# Variants of a nanobody against the regulatory protein RecX

The target was the regulatory protein RecX from Ectothiorhodospiraceae.

Target sequence: MEREAEVREQAIRLLARREHSVRELAFKLTRRGVPEELADAVIARLAQEGLQSDARYAESWVRHRVEQGYGPLRIRAELRERGVADAVAGPALAEVERQIDWADLARQVWARRFGTAPADLRERARQQRYLERRGFAAGHIRQVMSAAAQPD

Starting nanobody, numbered sequentially along the chain: EVQLLESGGGLVQPGGSLRLSCAASGFTLSNYAMSWVRQAPGKGPEWVSGIDEWDRLTYYADSVQGRFTISRDNSKNTLYLQMNSLRAEDTAVYYCARYSDDSYGGPDNLDGIDSRGQGTLVTVSS

A model of the two together, with the target as the first chain:
């Protein structure tokens, strides 16, 4: 049996389940014993054919993580770790920013987790650290904490 | 057949330590993102810690950050949770969980879990 055809079939099954970055697809193939050069060649052909796309992966990742309540700093860091170049990650985040307000998302996340204005400085710091770990920028967090102190 | 078997729970005093183990069978553990989830009596499930399939990213809930360490030994197909400085509020049944390979998100919440074990009870009491 032709080994390239077997590797291609494996890669297509992975891509049929969801988008994968070049790095993630290469990682999954090589840890299963596929030689690195063969994995690279197969992935390059799939990318040329449009079956694999870092851009589509980045867009899907951003949308999914936004639905899970994560901010732009964390999402960008996650894309980098998964091998998506900044030149691809930036446009993916920019596209989502045309449709959502990060400060508003941060407020929604805060409301679900805490929902109550902090009673003291220690609690305020705790709430801020939670939003920071979720990847919201300082400006977003300041807006949320200011609104929490002045509820309607 | 996918199976996850947790062990290592027990009764421990506040400030004590335990190491939980999760033996996986029917799949290769290193191919999947994994997490520990806990459920205290009368409460809903709470995500505790996760590790991605890449070996580089580990995640922790606020309540356990700095006290718990997730790890795995791929040669034994086993996931671990080292729990230090235990507190009464850590009392719960702890579950090992596997994420679907279809998930776009990381192993930092309950979304995308497709399998979990029966759990192991941890009781922190003086």
């Amino acid at each position: 049996m032709e080994r390239e055809a077997e590797v291609r079939e494996q890669a297509i099954r992975l891509l049929a389940r969801r988008e994968h970055s070049v790095r993630e697809l290469a990682f999954k193939l090589t840890r299963r014993g596929v030689p690195e050069e063969l994995a690279d060649a197969v992935i390059a052909r799939l990318a040329q054919e449009g079956l694999q796309s870092d851009a589509r992966y980045a867009e899907s990742w951003v949308r999914h993580r936004v639905e899970q309540g994560y901010g732009p700093l964390r999402i960008r860091a996650e894309l980098r770790e998964r091998g998506v170049a900044d030149a691809v990650a930036g446009p993916a985040l920019a596209e989502v920013e045309r449709q959502i307000d990060w400060a508003d998302l941060a407020r929604q996340v805060w409301a679900r987790r805490f929902g109550t204005a902090p009673a003291d400085l220690r609690e305020r710091a705790r709430q801020q650290r939670y939003l920071e770990r979720r990847g919201f920028a300082a400006g977003h967090i300041r807006q949320v904490m200011s609104a929490a102190a002045q509820p309607d | 057949e996918v199976q996850l078997l947790e062990s290592g729970g027990g009764l421990v005093q506040p400030g004590g330590s335990l190491r939980l183990s999760c033996a996986a069978s029917g799949f290769t553990l290193s191919n999947y993102a994994m997490s520990w989830v806990r459920q205290a009596p009368g409460k809903g499930p709470e995500w505790v810690s996760g590790i991605d399939e890449w070996d580089r990213l580990t995640y922790y809930a606020d309540s356990v950050q700095g006290r718990f360490t997730i790890s795995r030994d791929n040669s034994k197909n086993t996931l671990y949770l080292q729990m230090n400085s235990l507190r009464a509020e850590d009392t719960a049944v702890y579950y090992c969980a596997r994420y679907s390979d279809d998930s776009y998100g990381g192993p930092d919440n309950l979304d995308g879990i497709d399998s979990r074990g029966q759990g192991t009870l941890v009781t922190v009491s003086s």

All structures and outcomes described here were predicted by computation, and none was measured in an experiment.

## Round 1: N109Y

Predicted affinity fell with N109Y, in the binder's CDR3. In the parent, here the starting design, N109 formed a hydrogen bond to target Q68. Tyrosine replaced its compact amide with a large ring that may have been unable to serve the same partner, but the variant could not be placed reliably on RecX.

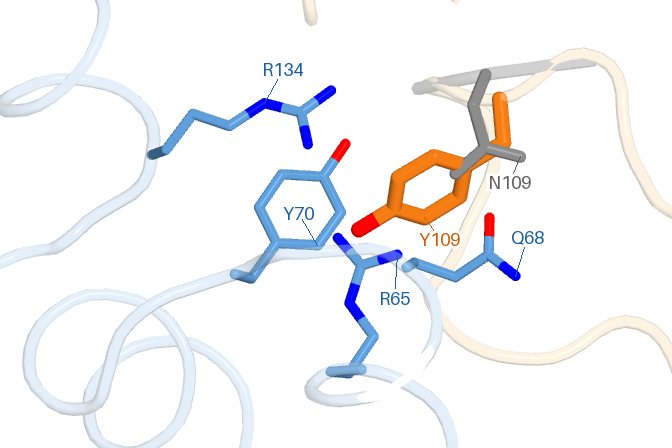
N109Y overlaid on the parent's pose near target R65, Q68 and Y70, with the old side chain in gray, the new one in orange and target residues in blue. The close-ups each come from a single predicted structure, whose polar contacts are dashed; some don't hold up in repeat predictions, and the text doesn't count them.

## Round 2: Y59R

The CDR2 mutation Y59R left computed binding about level. Y59 had rested against target R74, whereas arginine brought a like charge close to that residue, and binder N109 lost its hydrogen bond to target Q68. Both changes looked unfavorable, so the contacts did not explain the tolerance. The parent was retained.

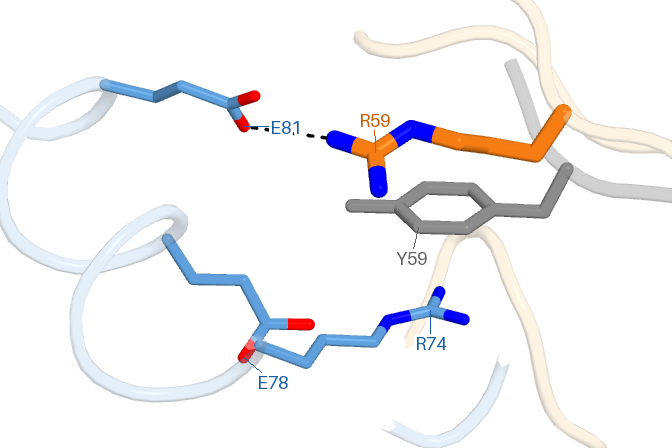
Y59R beside target R74, E78 and E81.

## Round 3: D108L/N109S

With D108L/N109S in CDR3, computed binding went down sharply. D108 had formed salt bridges with target R65 and R74 and had both touched and hydrogen-bonded to Y70, although it lay near the like charge of E78. Leucine could not pair with the arginines, and serine might have fallen short of target Q68. No dependable pose emerged, and the loss could not be divided between the mutations.

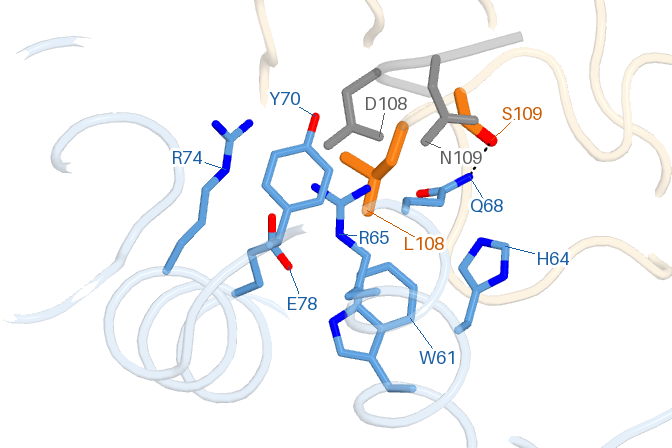
D108L/N109S among target R65, Q68, Y70, R74 and E78.

## Round 4: D102M

D102M, also in CDR3, caused a large fall in predicted affinity. The parent's aspartate lay against target R17, where a negative charge would complement the arginine. Methionine was longer and neutral, so the loss of that attraction was a plausible cause, although the variant's own contacts remained uncertain.

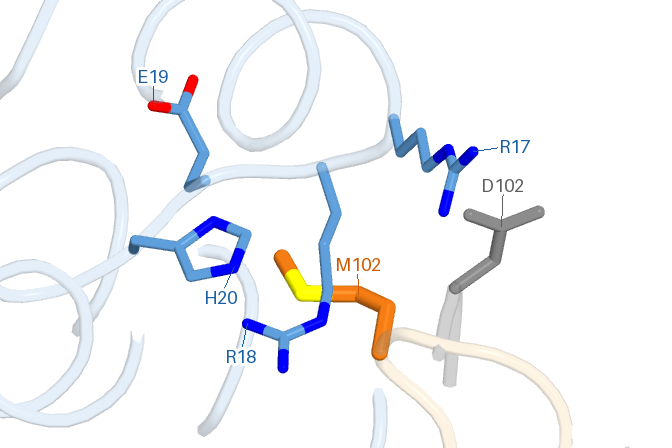
D102M superimposed on the parent's pose beside target R17, R18, E19 and H20.

## Round 5: D102W

Computed binding went down with D102W. An indole ring can stack against arginine, but no trustworthy pose showed it doing so with target R17. Together with the methionine result, this suggested that the site preferred a small acidic group to added hydrophobic surface.

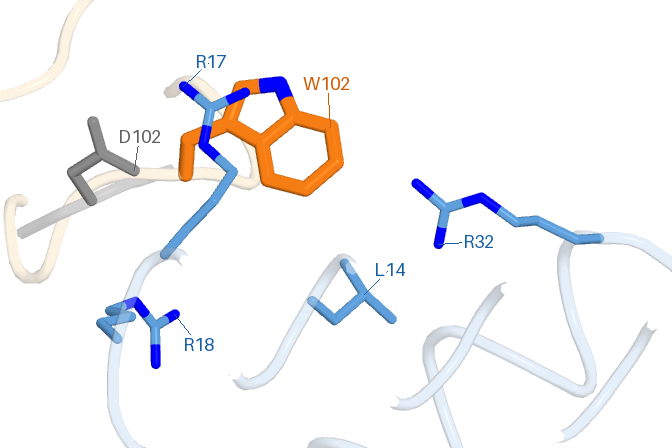
D102W with target L14, R17, R18 and R32.

## Round 6: E53A

Predicted affinity was essentially unchanged by E53A in CDR2. Alanine kept the contact with target F27 and removed a like charge near target E24, while binder D52 gained a salt bridge to target R82. These apparent benefits brought no net advantage, though they suggested that the glutamate was dispensable. The mutation was not carried forward.

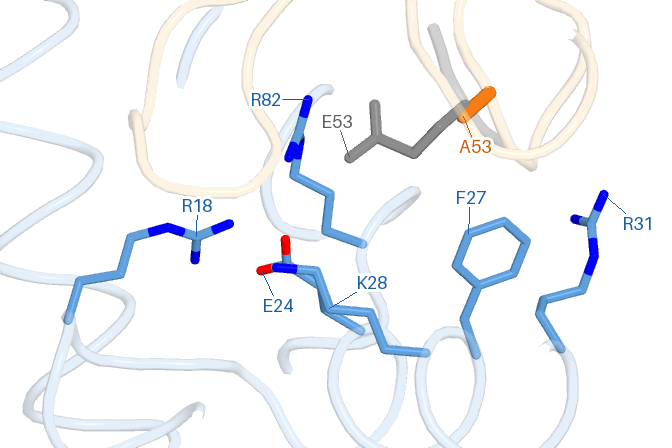
E53A near target E24, F27 and R82.

## Round 7: D111E

D111E in CDR3 made little difference to computed binding. Aspartate and glutamate each formed a hydrogen bond to target Q68, so the site apparently accommodated an extra methylene when the carboxylate was preserved. The parent kept D111.

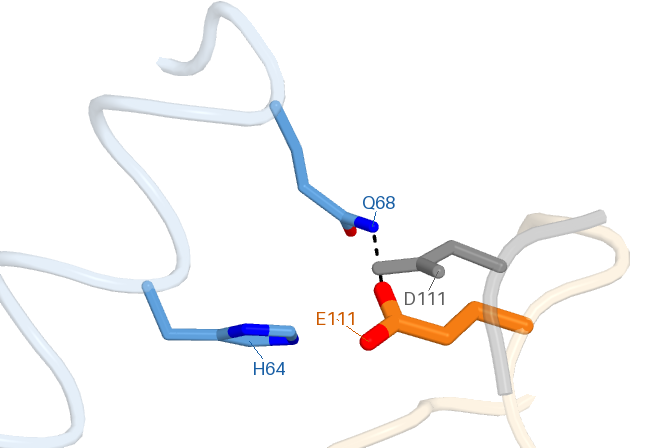
D111E next to target H64 and Q68.

## Round 8: L57A/G105W

The pair L57A/G105W made predicted affinity fall. In CDR2, L57 had leaned on target E81, while G105 in CDR3 only grazed target H64. Alanine may have given up useful packing, or tryptophan may have crowded the loop. With no reliable placement of the double mutant, neither explanation could be preferred.

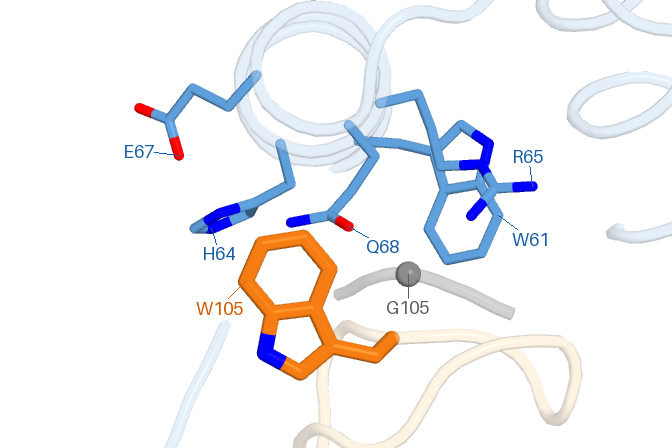
G105W near target W61, H64, R65 and Q68.

## Round 9: G106V/D108G

Computed binding went down when G106V/D108G was introduced into CDR3. G106 had made only glancing contact with target R65, whereas D108 was salt-bridged to target R65 and R74. Removal of that carboxylate was a plausible cause, as in round 3. However, the effect of the branched valine was not isolated, and the binding geometry was unresolved.

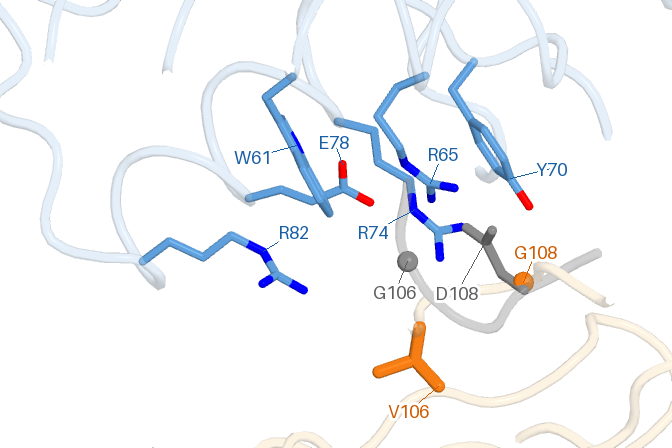
G106V/D108G amid target W61, R65, Y70, R74 and E78.

## Round 10: T58A/G105F

Predicted affinity fell for T58A/G105F. T58 in CDR2 had no persistent partner on RecX, and G105 only brushed target H64, so the old contacts explained little and the new ones could not be established. A bulky ring at position 105 was a feature shared with round 8, although an effect of T58A on the shape of CDR2 remained possible.

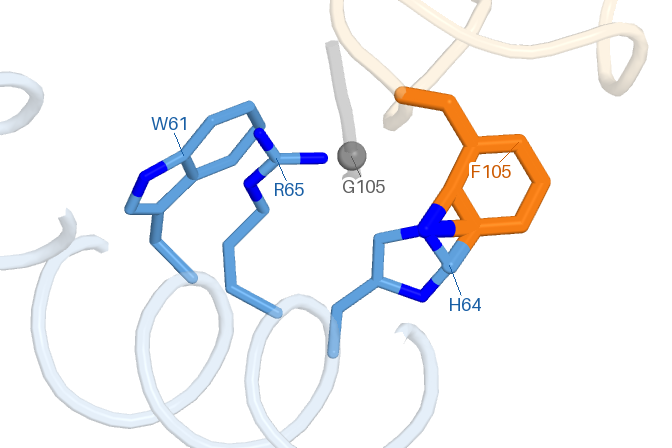
G105F beside target W61, H64 and R65.

## Round 11: G105D

G105D alone sent computed binding down. An acid might have seemed suited to this arginine-rich surface, yet the variant had no well-defined pose. Since glycine had scarcely touched target H64, its value probably lay in its small size or in the backbone conformations it allowed.

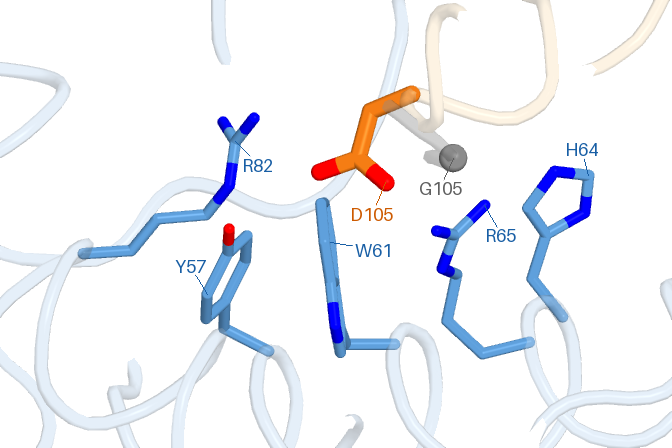
G105D placed on the parent's pose near target W61, H64, R65 and R82.

## Round 12: S30E/Y104D

With S30E/Y104D, predicted affinity fell steeply. S30 in CDR1 had no lasting contact, but Y104 in CDR3 nestled against target R18, S60 and H64 and hydrogen-bonded to the backbone of E19. Aspartate had neither the ring's surface nor its reach. That made Y104D the likelier cause, though it was not tested alone and the variant's pose was uncertain.

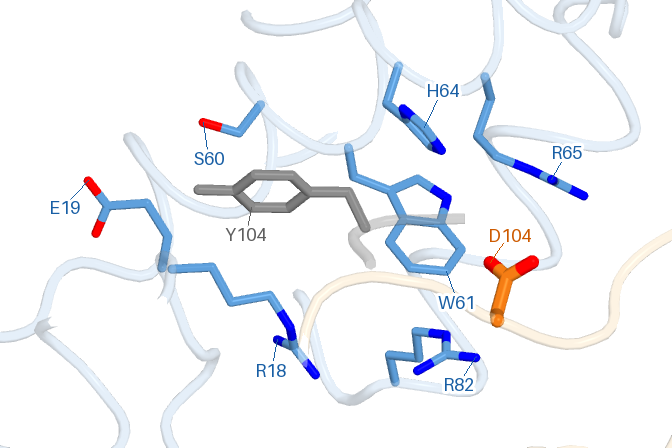
Y104D overlaid on the parent's pose among target R18, E19, S60 and H64.

## Round 13: N31L/D111G

N31L/D111G brought computed binding down. N31 in CDR1 had lain against target R31 and formed a backbone hydrogen bond with it, while D111 bonded to target Q68. Leucine could in principle keep a backbone bond, whereas glycine removed the carboxylate and may have loosened CDR3. No credible pose distinguished these effects, and the starting design remained the parent.

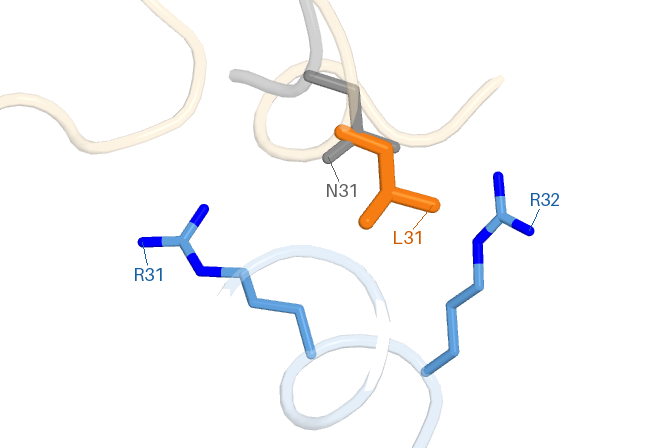
N31L beside target R31 and R32.

## Round 14: D55N

Predicted affinity rose with D55N in CDR2. The aspartate had no stable contact, whereas asparagine lightly touched target E81 and R82, and binder D52 gained a salt bridge to R82. That bridge had also appeared in round 6 without benefit, so it was unlikely to be the whole explanation. Removing a negative charge near target E81 may have eased the loop's approach. This variant became the parent.

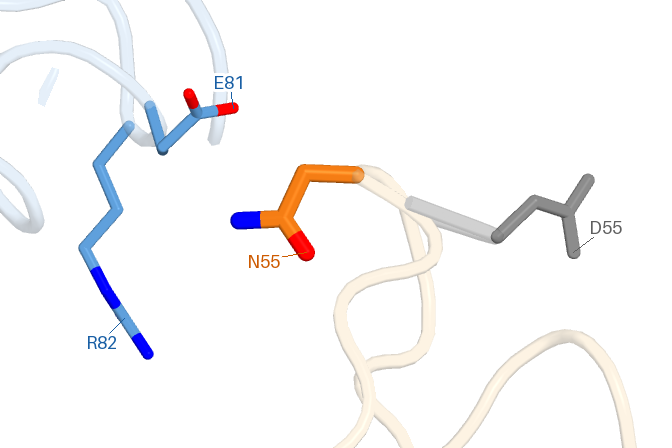
D55N near target E81 and R82, with the previous binder laid onto the new pose.

## Round 15: N31H/W54Q

Computed binding went up when N31H/W54Q was added. In CDR1, histidine preserved the packing and backbone hydrogen bond with target R31. In CDR2, W54 had lain against target R23, F27 and R82, while glutamine settled against E24. Binder D102 also gained a backbone hydrogen bond to target R18.

A smaller polar residue may have suited the charged surroundings of position 54, but neither mutation could be credited separately. Both joined D55N in the parent.

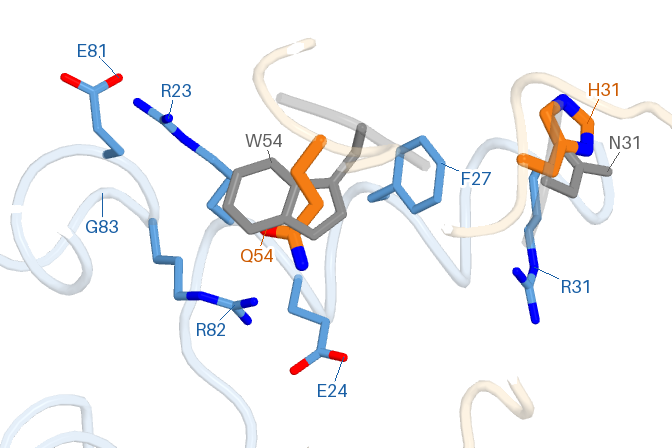
N31H/W54Q with target R23, E24, F27, R31 and R82.

## Round 16: G106P

G106P in CDR3 produced a large rise in predicted affinity. Glycine had only skimmed target W61 and R82, whereas the proline ring fitted against W61, R65 and E78. Binder D111 gained a hydrogen bond to target H64, and binder S103 lost its backbone bond to target R18.

Proline probably filled available space while restricting the loop to a suitable shape. Valine in round 9 had offered no such ring, and its pairing with D108G prevented a direct comparison. G106P was carried forward.

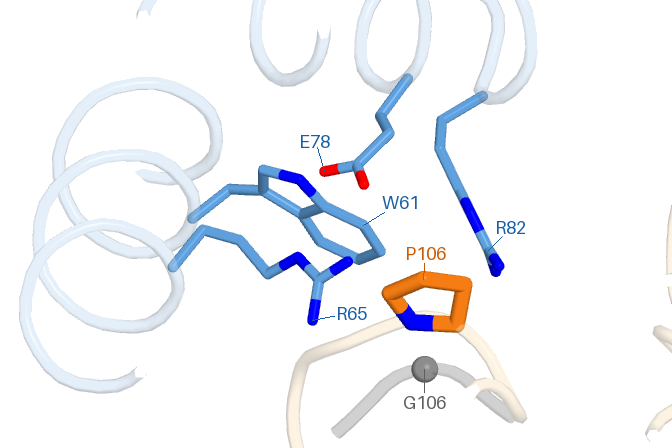
G106P among target W61, R65, E78 and R82.

## Round 17: G105F

Computed binding went down markedly with G105F alone. Glycine had been in light contact with target W61, H64, R65 and R82, but phenylalanine packed only against H64. Its neighbor Y104 lost its hydrogen bonds with target E19 and H64, and binder D101 lost its packing on target K28.

New contacts, from binder D62, S103 and Y104 to target Y130, R18 and Y57 respectively, did not compensate. The ring seemed to have displaced a closely fitted loop, consistent with the other mutations at position 105. The parent was kept.

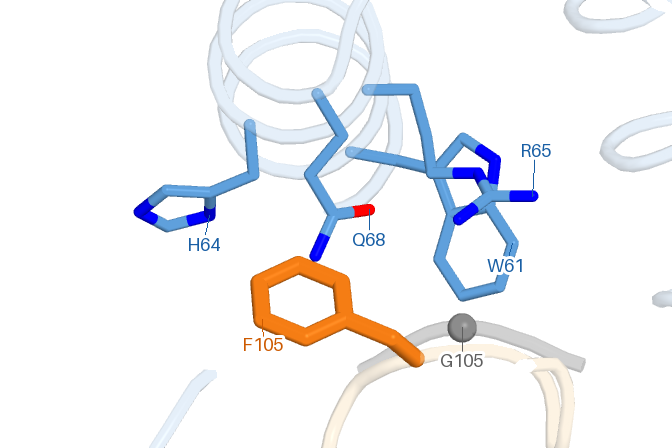
G105F near target W61, H64, R65 and Q68.

## The final design and what RecX asked of a binder

The best design was the variant from round 16, which carried N31H/W54Q/D55N/G106P. Its predicted affinity was far above that of the start, and its interface was modelled with confidence.

Final sequence: EVQLLESGGGLVQPGGSLRLSCAASGFTLSHYAMSWVRQAPGKGPEWVSGIDEQNRLTYYADSVQGRFTISRDNSKNTLYLQMNSLRAEDTAVYYCARYSDDSYGPPDNLDGIDSRGQGTLVTVSS

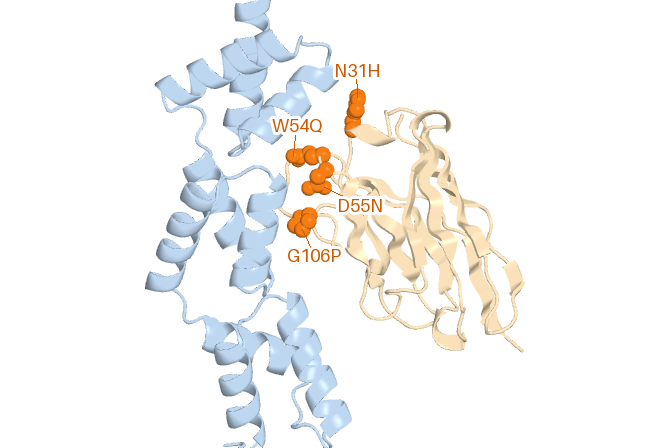
The final complex, with RecX in pale blue, the nanobody in pale orange and the side chains that differ from the start as orange spheres.

The predictions favored acidic residues that met the target's arginines directly. Binder D108 paired with R65 and R74, D102 with R17, D101 with R31, D52 with R82 and framework D62 with R133. Of these acids, only D102 was mutated alone, and its large hydrophobic replacements lowered computed binding. Negative charge was not useful everywhere, since neutral N55, which finally hydrogen-bonded to the backbone of target E81, was preferred to aspartate.

At the center of CDR3, the favored pattern was an aromatic residue, a glycine and a proline. Y104 lay against target R18, Y57, S60, W61 and H64, G105 apparently let the loop sit close, and P106 covered W61, R65 and E78. Polar N109 and D111 supplied hydrogen bonds to target Q68, with glutamate also tolerated at 111. H31 and Q54 were favored as a pair, the former against target R31 and the latter against E24 and F27, while positions 53 and 59 tolerated the mutations tried.

The predictions argued against bulk or charge at binder position 105, greasy side chains at 102 and tyrosine at 109. On the weaker evidence of double mutants, they also disfavored removing the ring at 104 or the acid at 108.